The starting design is a 71-residue minibinder set against the endoribonuclease YbeY from Mesomycoplasma.

Target sequence: MKNKVNFLNQSKKAFFYRRQFQQILNLVQESENLDYLLTLDLTFVEANYMQKMCKTYKNKDYIADVLSFPDFLVNKQNGKKLAFIGEILMCPETIYYQAQSYQHTNKREFCYMFTHSVFHLLNYDHIDEQEAKIMHEKVEKIMQKMEIYR

Starting design: DERDRVRLSFPVLAPHRDRRGRDRERLVVVDLFMPRDVGERLEALYEAERRRGPVSVEGLAELLAEAEAAR

Modelled complex:
Amino acid sequence: MKNKVNFLNQSKKAFFYRRQFQQILNLVQESENLDYLLTLDLTFVEANYMQKMCKTYKNKDYIADVLSFPDFLVNKQNGKKLAFIGEILMCPETIYYQAQSYQHTNKREFCYMFTHSVFHLLNYDHIDEQEAKIMHEKVEKIMQKMEIYR
Amino acid sequence: DERDRVRLSFPVLAPHRDRRGRDRERLVVVDLFMPRDVGERLEALYEAERRRGPVSVEGLAELLAEAEAAR
């Protein structure tokens, strides 16, 4: 058994960072010292699907770039635990735009947003500034281990 | 300034079809990238509404429209 990202591309954009996303999931599991392995579903979707999900049709400039749906379903096999931690929807079009806007690489932006979403699936919320700072620091630590710099 | 943007996360309740095909309300975290002035106003409106109970995805969309209208 191993950590696994289950990919589904329902967008018109190609996606090239599947290996990096799998490495990130491994690093998150290790860095959080979890006694269970992680699985999640990741679907790439079109911008209009995000608008529908978020009811934001009136102002297209506010399309969500990522939606995270936390869950937790554990299976045990041979004394090892495997947890399904939820679903992530990513909109590649919005993320490419963000990368250009910030002059970040596409790799950096996609990997950052994926890592950020994984921490949301693990119930890291940033309701206040202190929690947001801690979550950001955790994400940056993973980016550093991936050697994906700003 | 339209180039001065923030990314903010908003936990909301959204309809979600589970793996068995049943419709359920589940927590979802919505990540939005928006102008700073809109984002700061939306965050304040969200916090006020959240004190009354969970915010729905429809509720968040309404608060966003309100935050934008105040520009």

All structures and binding effects here are computed, and none has been tested by experiment.

The binder's second strand runs alongside a target strand, with binder V29 and D31 making backbone hydrogen bonds to the target's D65, V66 and S68. From the first strand, R7 reaches the target's acidic D65 and E109, and S9 its H116 and H120. The binder's second helix rests on the target's C54, K55 and Y62. Every change below is made in the binder.

## Mutant 1: R7Y

Where does R7Y land relative to the starting design?

Prediction: Far below it. On the first strand, R7 forms salt bridges with the target's D65 and E109. Tyrosine still touches target M113, reaches Q98 and hydrogen-bonds to D65, but has no charge to offer the acidic pair, which is probably the main cost. Binder S9 and D31 also lose their hydrogen bonds to target H116.

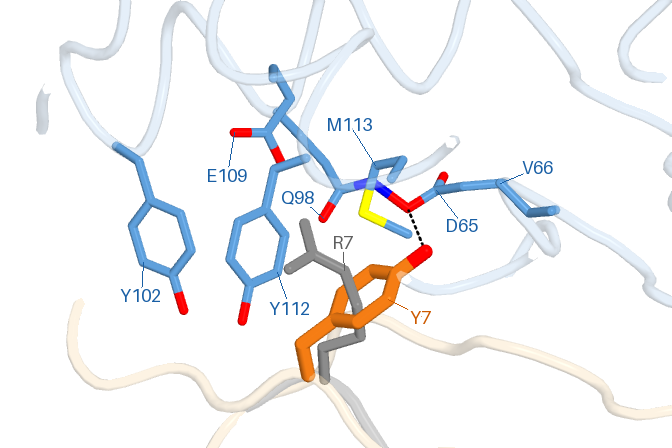
R7Y, with the old side chain in gray, the new one in orange and target residues, including D65, Q98, E109 and M113, in blue. Throughout, dashed lines are the polar contacts of just the one model drawn; some don't hold up in repeat predictions, and the text doesn't count them.

## Mutant 2: M34H

Is M34H expected to impair binding?

Prediction: Yes, severely. M34, on the second strand, lies against Y62 in a target loop. With histidine, the binder cannot be placed reliably, so there are no new contacts to read. A flexible, nonpolar side chain may suit the tyrosine better than a rigid ring.

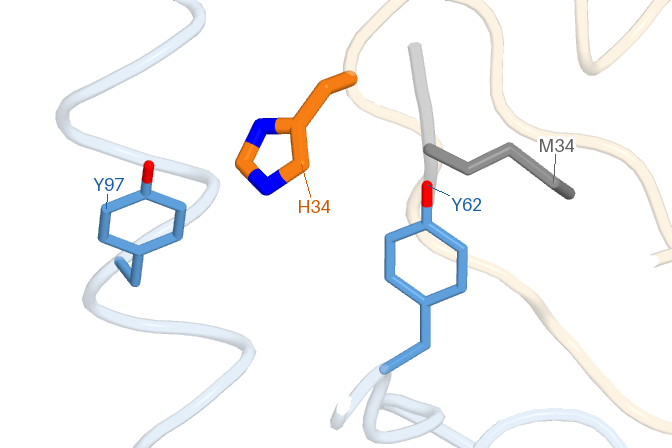
M34H beside the target's Y62 and Y97.

## Mutant 3: R26E

If R26E goes into the binder, is the complex more or less stable?

Prediction: Much less stable. R26, on the second strand, forms a salt bridge with target D71 and a hydrogen bond to the backbone of P70. Glutamate only grazes P70, and binder V28 and A61 lose contact with target L67 and K55, respectively. Repulsion between the new negative charge and D71 is a plausible cause.

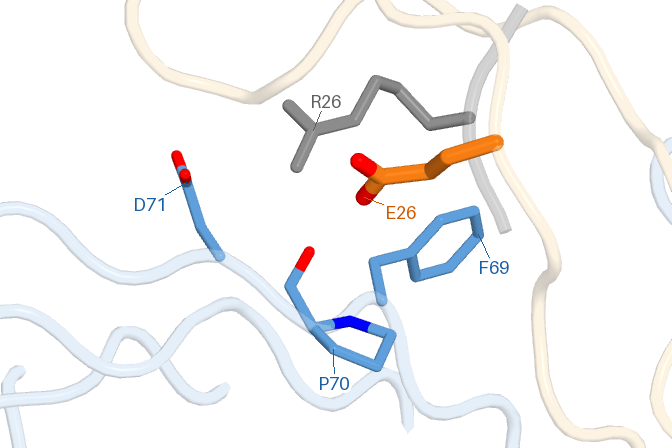
R26E with the target's F69, P70 and D71.

## Mutant 4: S9K/M34Y

Does S9K/M34Y make the binder stickier to the target?

Prediction: No, far less sticky. Beforehand, S9 hydrogen-bonds to the target's H116 and H120, and M34 leans on its Y62. The mutant has no dependable modelled position. Lysine may be too long for the histidine site, or a ring may fit poorly at position 34, but their shares cannot be separated.

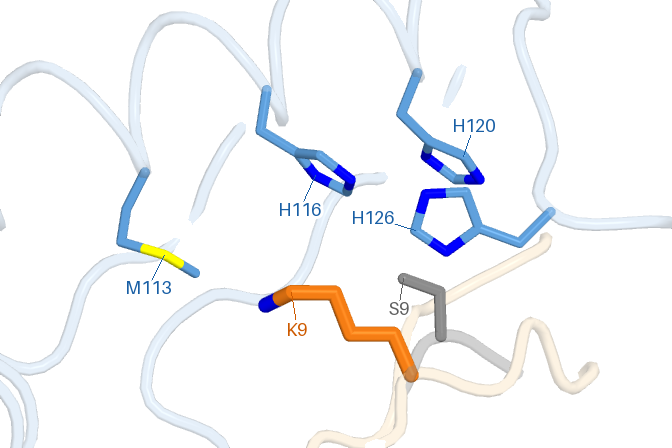
S9K among the target's M113, H116, H120 and H126.

## Mutant 5: D31A

Does D31A clear the bar set by the best design so far?

Prediction: No, it falls far short. In the middle of the paired strand, D31 makes backbone hydrogen bonds with the target's D65 and V66, touches M113 and hydrogen-bonds to H116. With alanine, no convincing bound arrangement emerges. Alanine has the same backbone groups, which suggests that the aspartate side chain helps anchor the strand.

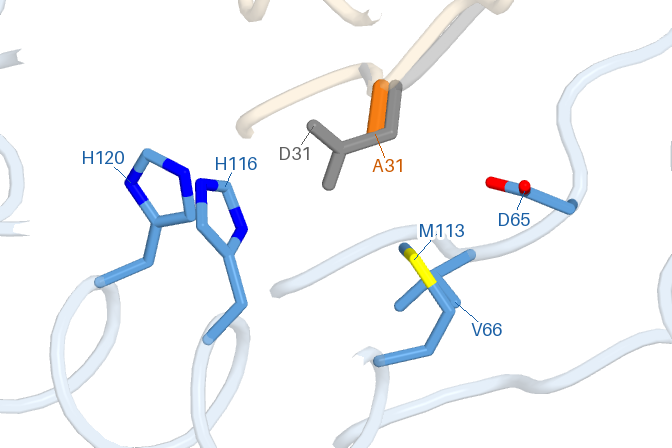
D31A with the target's D65, V66, M113 and H116.

## Mutant 6: A61K

Where does A61K stand against the best design so far?

Prediction: Far below it. A61, on the second helix, sits against target K55. Lysine merely brushes the target from C54 to Y57, and binder E58 loses its contact with K55. A long, positive side chain probably fits poorly so close to another lysine.

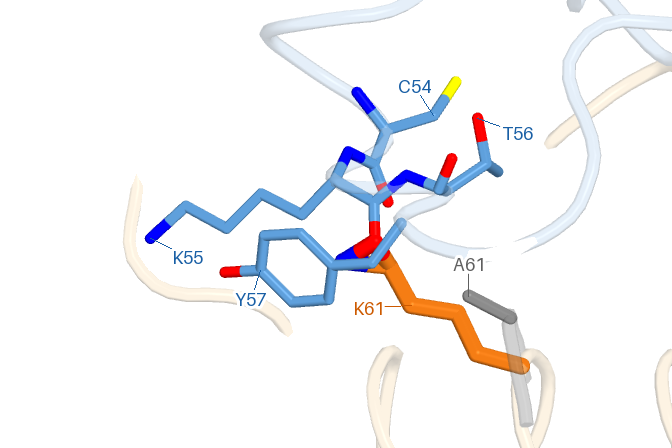
A61K beside the target's C54, K55, T56 and Y57.

## Mutant 7: F33W/E68R

Does F33W/E68R impair modelled binding?

Prediction: Yes, binding is impaired. On the second strand, tryptophan keeps phenylalanine's contacts with the target's Q98 and Y102, adds Y97 and S101, and hydrogen-bonds to Y102. On the second helix, arginine stays against target Y62 and gains a salt bridge with D61. These gains do not explain the decline, though binder S9's lost hydrogen bond to target H116 may contribute.

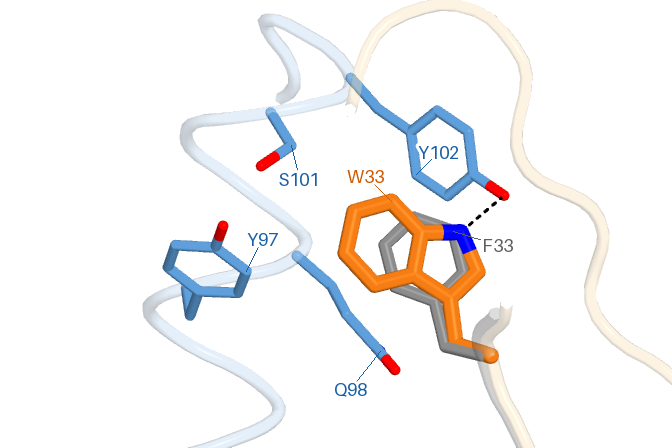
F33W against the target's Y97, Q98, S101 and Y102.

## Mutant 8: V28F

With V28F in the binder, is the complex more or less stable?

Prediction: Less stable. V28, on the second strand, rests on the target's L67 and F69, and phenylalanine touches the same pair, so the contacts offer no clear explanation. The ring may simply be too bulky for a place where valine fits.

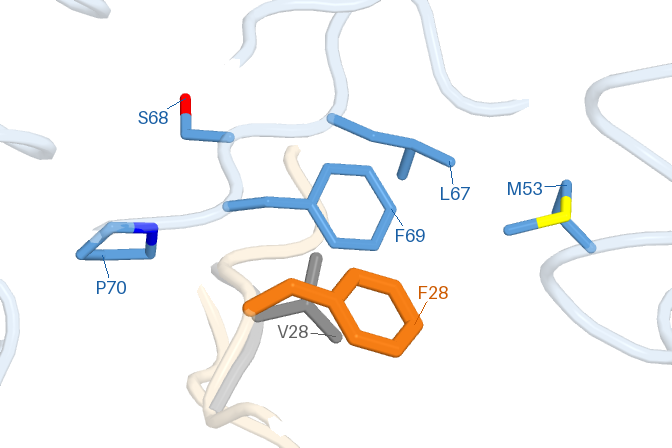
V28F with the target's M53, L67 and F69.

## Mutant 9: L32Q

Does L32Q make the binder stickier?

Prediction: Yes, stickier. On the second strand, leucine touches target A64. Glutamine instead hydrogen-bonds to the backbone of the target's Y62, I63 and A64 and lies against Y62, suggesting that this loop suits a polar partner. Binder R5 and V38 gain contacts with target Y97 and Y62, respectively, although binder R7 loses its salt bridge to D65. L32Q is carried forward.

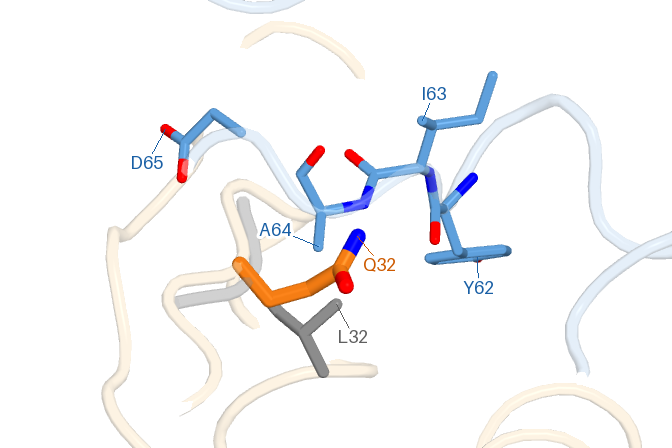
L32Q along the target's Y62, I63, A64 and D65.

## Mutant 10: R5Y

Is R5Y at least as good as the best design so far, which now carries L32Q?

Prediction: No, it falls short. R5, on the first strand, lies against target Y97, whereas tyrosine only skims Y97 and Y102. The flexible arginine may reach this helical surface more easily than a stiff ring can.

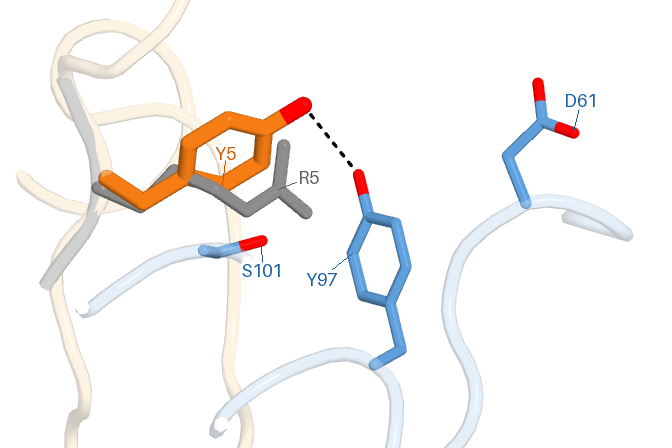
R5Y near the target's D61, Y97 and S101.

## Mutant 11: R26Q/D31E

Where does R26Q/D31E land relative to the best design so far?

Prediction: Far below it. Glutamine trades arginine's contacts with target F69 and D71 for a hydrogen bond to the P70 backbone. Glutamate keeps aspartate's contacts and adds a hydrogen bond to target S117, while binder R5 leaves target Y97. The longer acid may strain the fit of the paired strand, but neither change is tested alone.

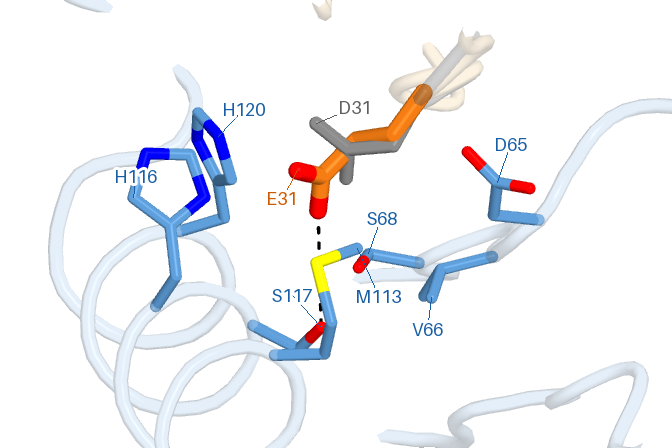
D31E among the target's V66, M113, H116 and S117.

## Mutant 12: V57I

Is V57I expected to impair binding?

Prediction: No, it improves binding. On the second helix, valine touches the target's C54 and K55, and isoleucine only C54. The extra carbon may fill the space more snugly, although the contacts alone do not account for the gain. V57I is kept alongside L32Q.

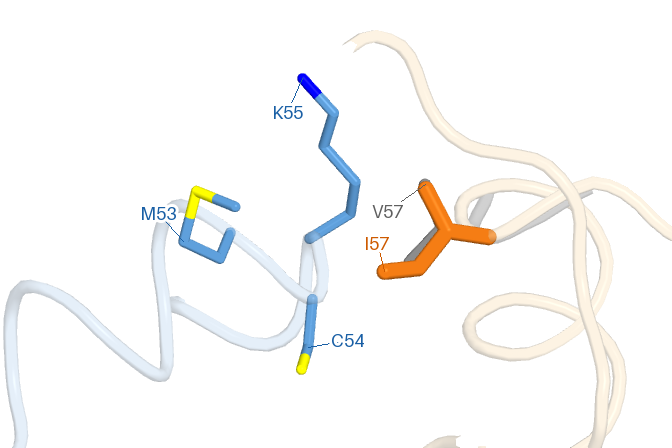
V57I beside the target's M53, C54 and K55.

## Mutant 13: R26A

If R26A goes in, does the complex become more or less stable?

Prediction: It is about equally stable. Here R26 hydrogen-bonds to the backbone of the target's F69 and P70, leans on F69 and pairs with D71. Alanine makes no lasting contact, so those interactions appear dispensable. The harm from R26E therefore probably comes from adding an acid more than from removing arginine. R26A is not carried forward.

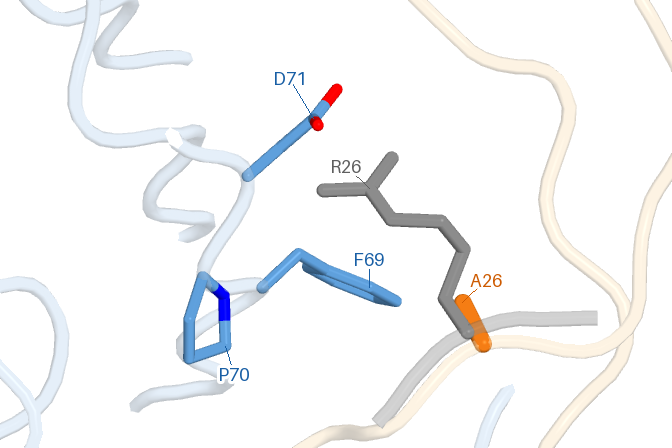
R26A with the target's F69, P70 and D71.

## Mutant 14: V30F

Is the binder stickier with V30F?

Prediction: No, far less sticky. V30 touches target L67 and sits between the two binder residues that pair with the target backbone. Phenylalanine also reaches the target's C54, Y57 and A64, but binder R26 comes away from target F69, and binder V38 from Y62. The ring may act as a wedge that disturbs the surrounding fit.

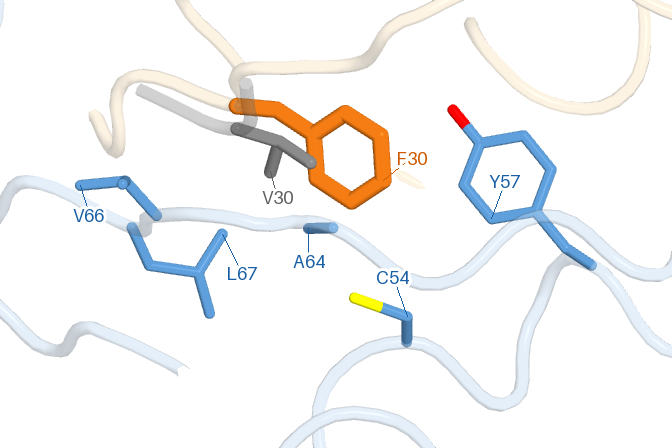
V30F among the target's C54, Y57, A64 and L67.

## Mutant 15: D31H

Does D31H measure up to the best design so far?

Prediction: No, it falls far short. Histidine preserves the backbone pairing, touches target H120 and hydrogen-bonds to S68, but gives up aspartate's bond to H116. Binder S9 also loses its bond to H120. Together with the alanine and glutamate mutants, this suggests that the target's histidines favor a short, acidic neighbor.

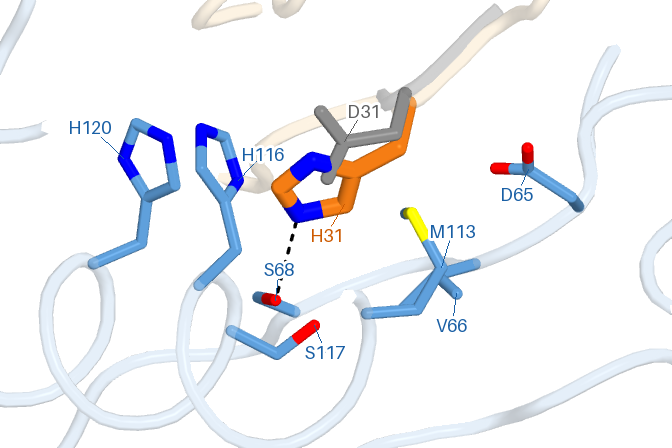
D31H with the target's S68, M113, H116 and H120.

## Mutant 16: Q32R

Where does Q32R stand against the best design so far?

Prediction: Below it. In this design, Q32 hydrogen-bonds to the backbone of the target's I63 and A64. Arginine bonds to the Y62 backbone instead and lies against Y62 and A64. Glutamine's shorter, neutral amide, which can both donate and accept hydrogen bonds, seems the closer match for this loop.

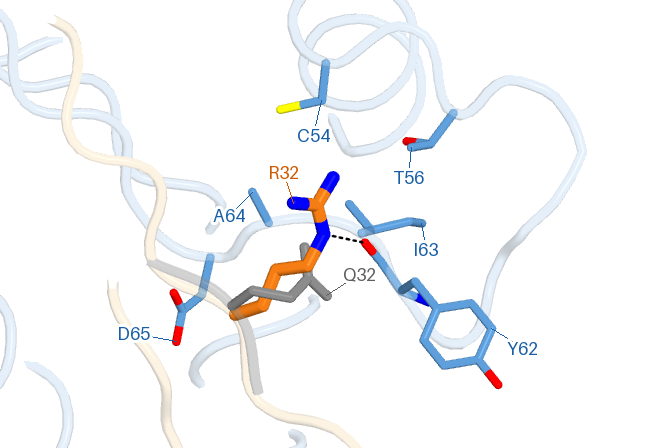
Q32R along the target's Y62, I63 and A64.

## Mutant 17: H16F/V29I

Does H16F/V29I impair modelled binding?

Prediction: No, it improves binding. On the first strand, H16 touches target F69 and hydrogen-bonds to E87, whereas phenylalanine has no persistent target contact. Isoleucine keeps valine's backbone bond to target S68 and its contact with H120, and binder L27 now meets target P70. Closer packing along this stretch may help, but the contacts do not show which change is responsible. Both are carried forward.

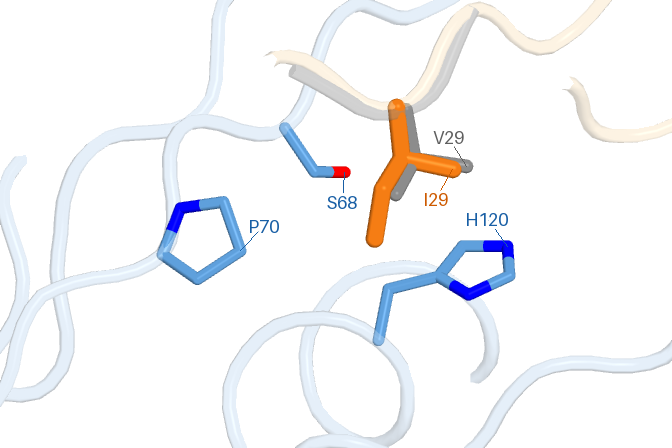
V29I with the target's S68, P70 and H120.

## Mutant 18: Q32E/E68R

With Q32E/E68R, is the complex more or less stable?

Prediction: Much less stable. Glutamate loses glutamine's hydrogen bond to the target's Y62 backbone and only grazes Y62 and D65. Arginine removes a like-charge pairing with target D61 and hydrogen-bonds to N59, yet binder S9 loses its bond to target H116, as in F33W/E68R. A carboxylate cannot donate hydrogen bonds and may be repelled by D65, but either change could contribute.

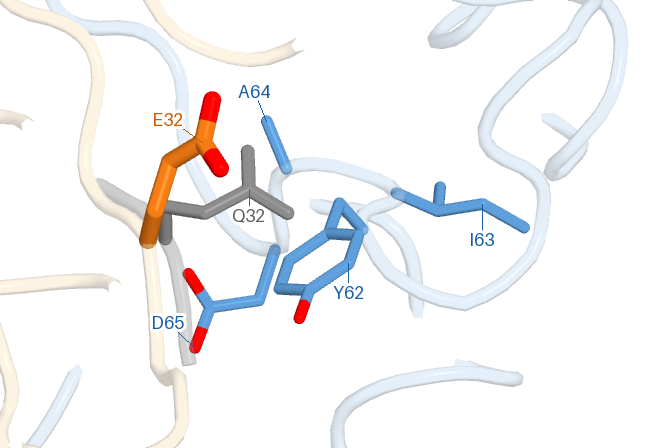
Q32E beside the target's Y62, I63, A64 and D65.

## Mutant 19: V28I

Does V28I make the binder stickier to the target?

Prediction: No, far less sticky. Valine touches both L67 and F69 on the target strand, while isoleucine keeps only F69. Binder R26 also loses a salt bridge to target E87, and binder L27 its contact with P70. As with V28F, added bulk seems to unsettle this position.

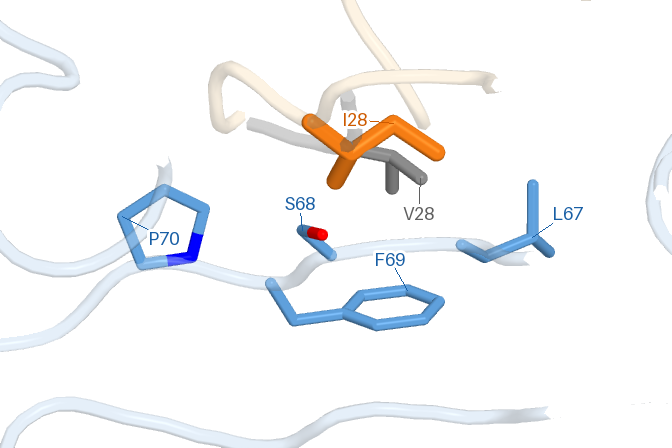
V28I against the target's L67, S68, F69 and P70.

## What does this target want from a binder?

The best design overall carries H16F/V29I/L32Q/V57I and is predicted to be far better than the starting design.

Final sequence: DERDRVRLSFPVLAPFRDRRGRDRERLVIVDQFMPRDVGERLEALYEAERRRGPVSIEGLAELLAEAEAAR

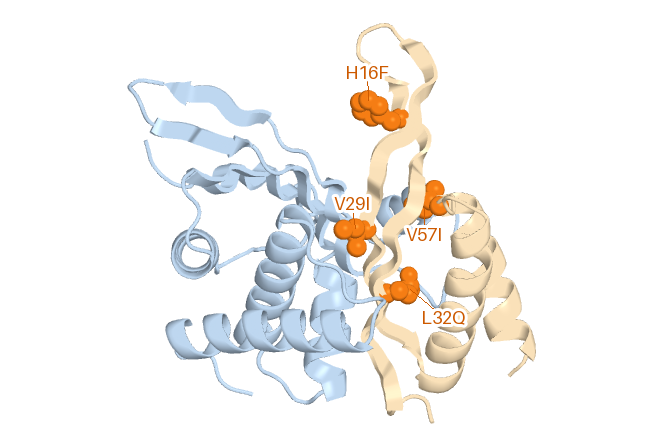
The whole final complex, with the target in pale blue, the binder in pale orange and the side chains that differ from the start as orange spheres.

The predictions favor a binder strand paired with the target from D65 to S68. Along it, they favor compact valines at binder positions 28 and 30, aspartate at 31 by the target's histidines, and glutamine at 32 to hydrogen-bond with the target's loop backbone. Around that core, they favor methionine at binder position 34 against target Y62, arginine at 7 by the acidic D65 and E109, and arginine over tyrosine at 5. On the binder's second helix, isoleucine at 57 and alanine at 61 suit the target's C54 and K55. Support for binder S9, F16, I29, F33 and E68 is less direct, since it comes only from paired changes.

The predictions argue against extra bulk at binder positions 28 and 30, replacing D31, a ring at 34, lysine at 61 and glutamate at 26, where alanine is tolerated. Added contacts alone are a poor guide, because several larger side chains touch more of the target yet weaken predicted binding.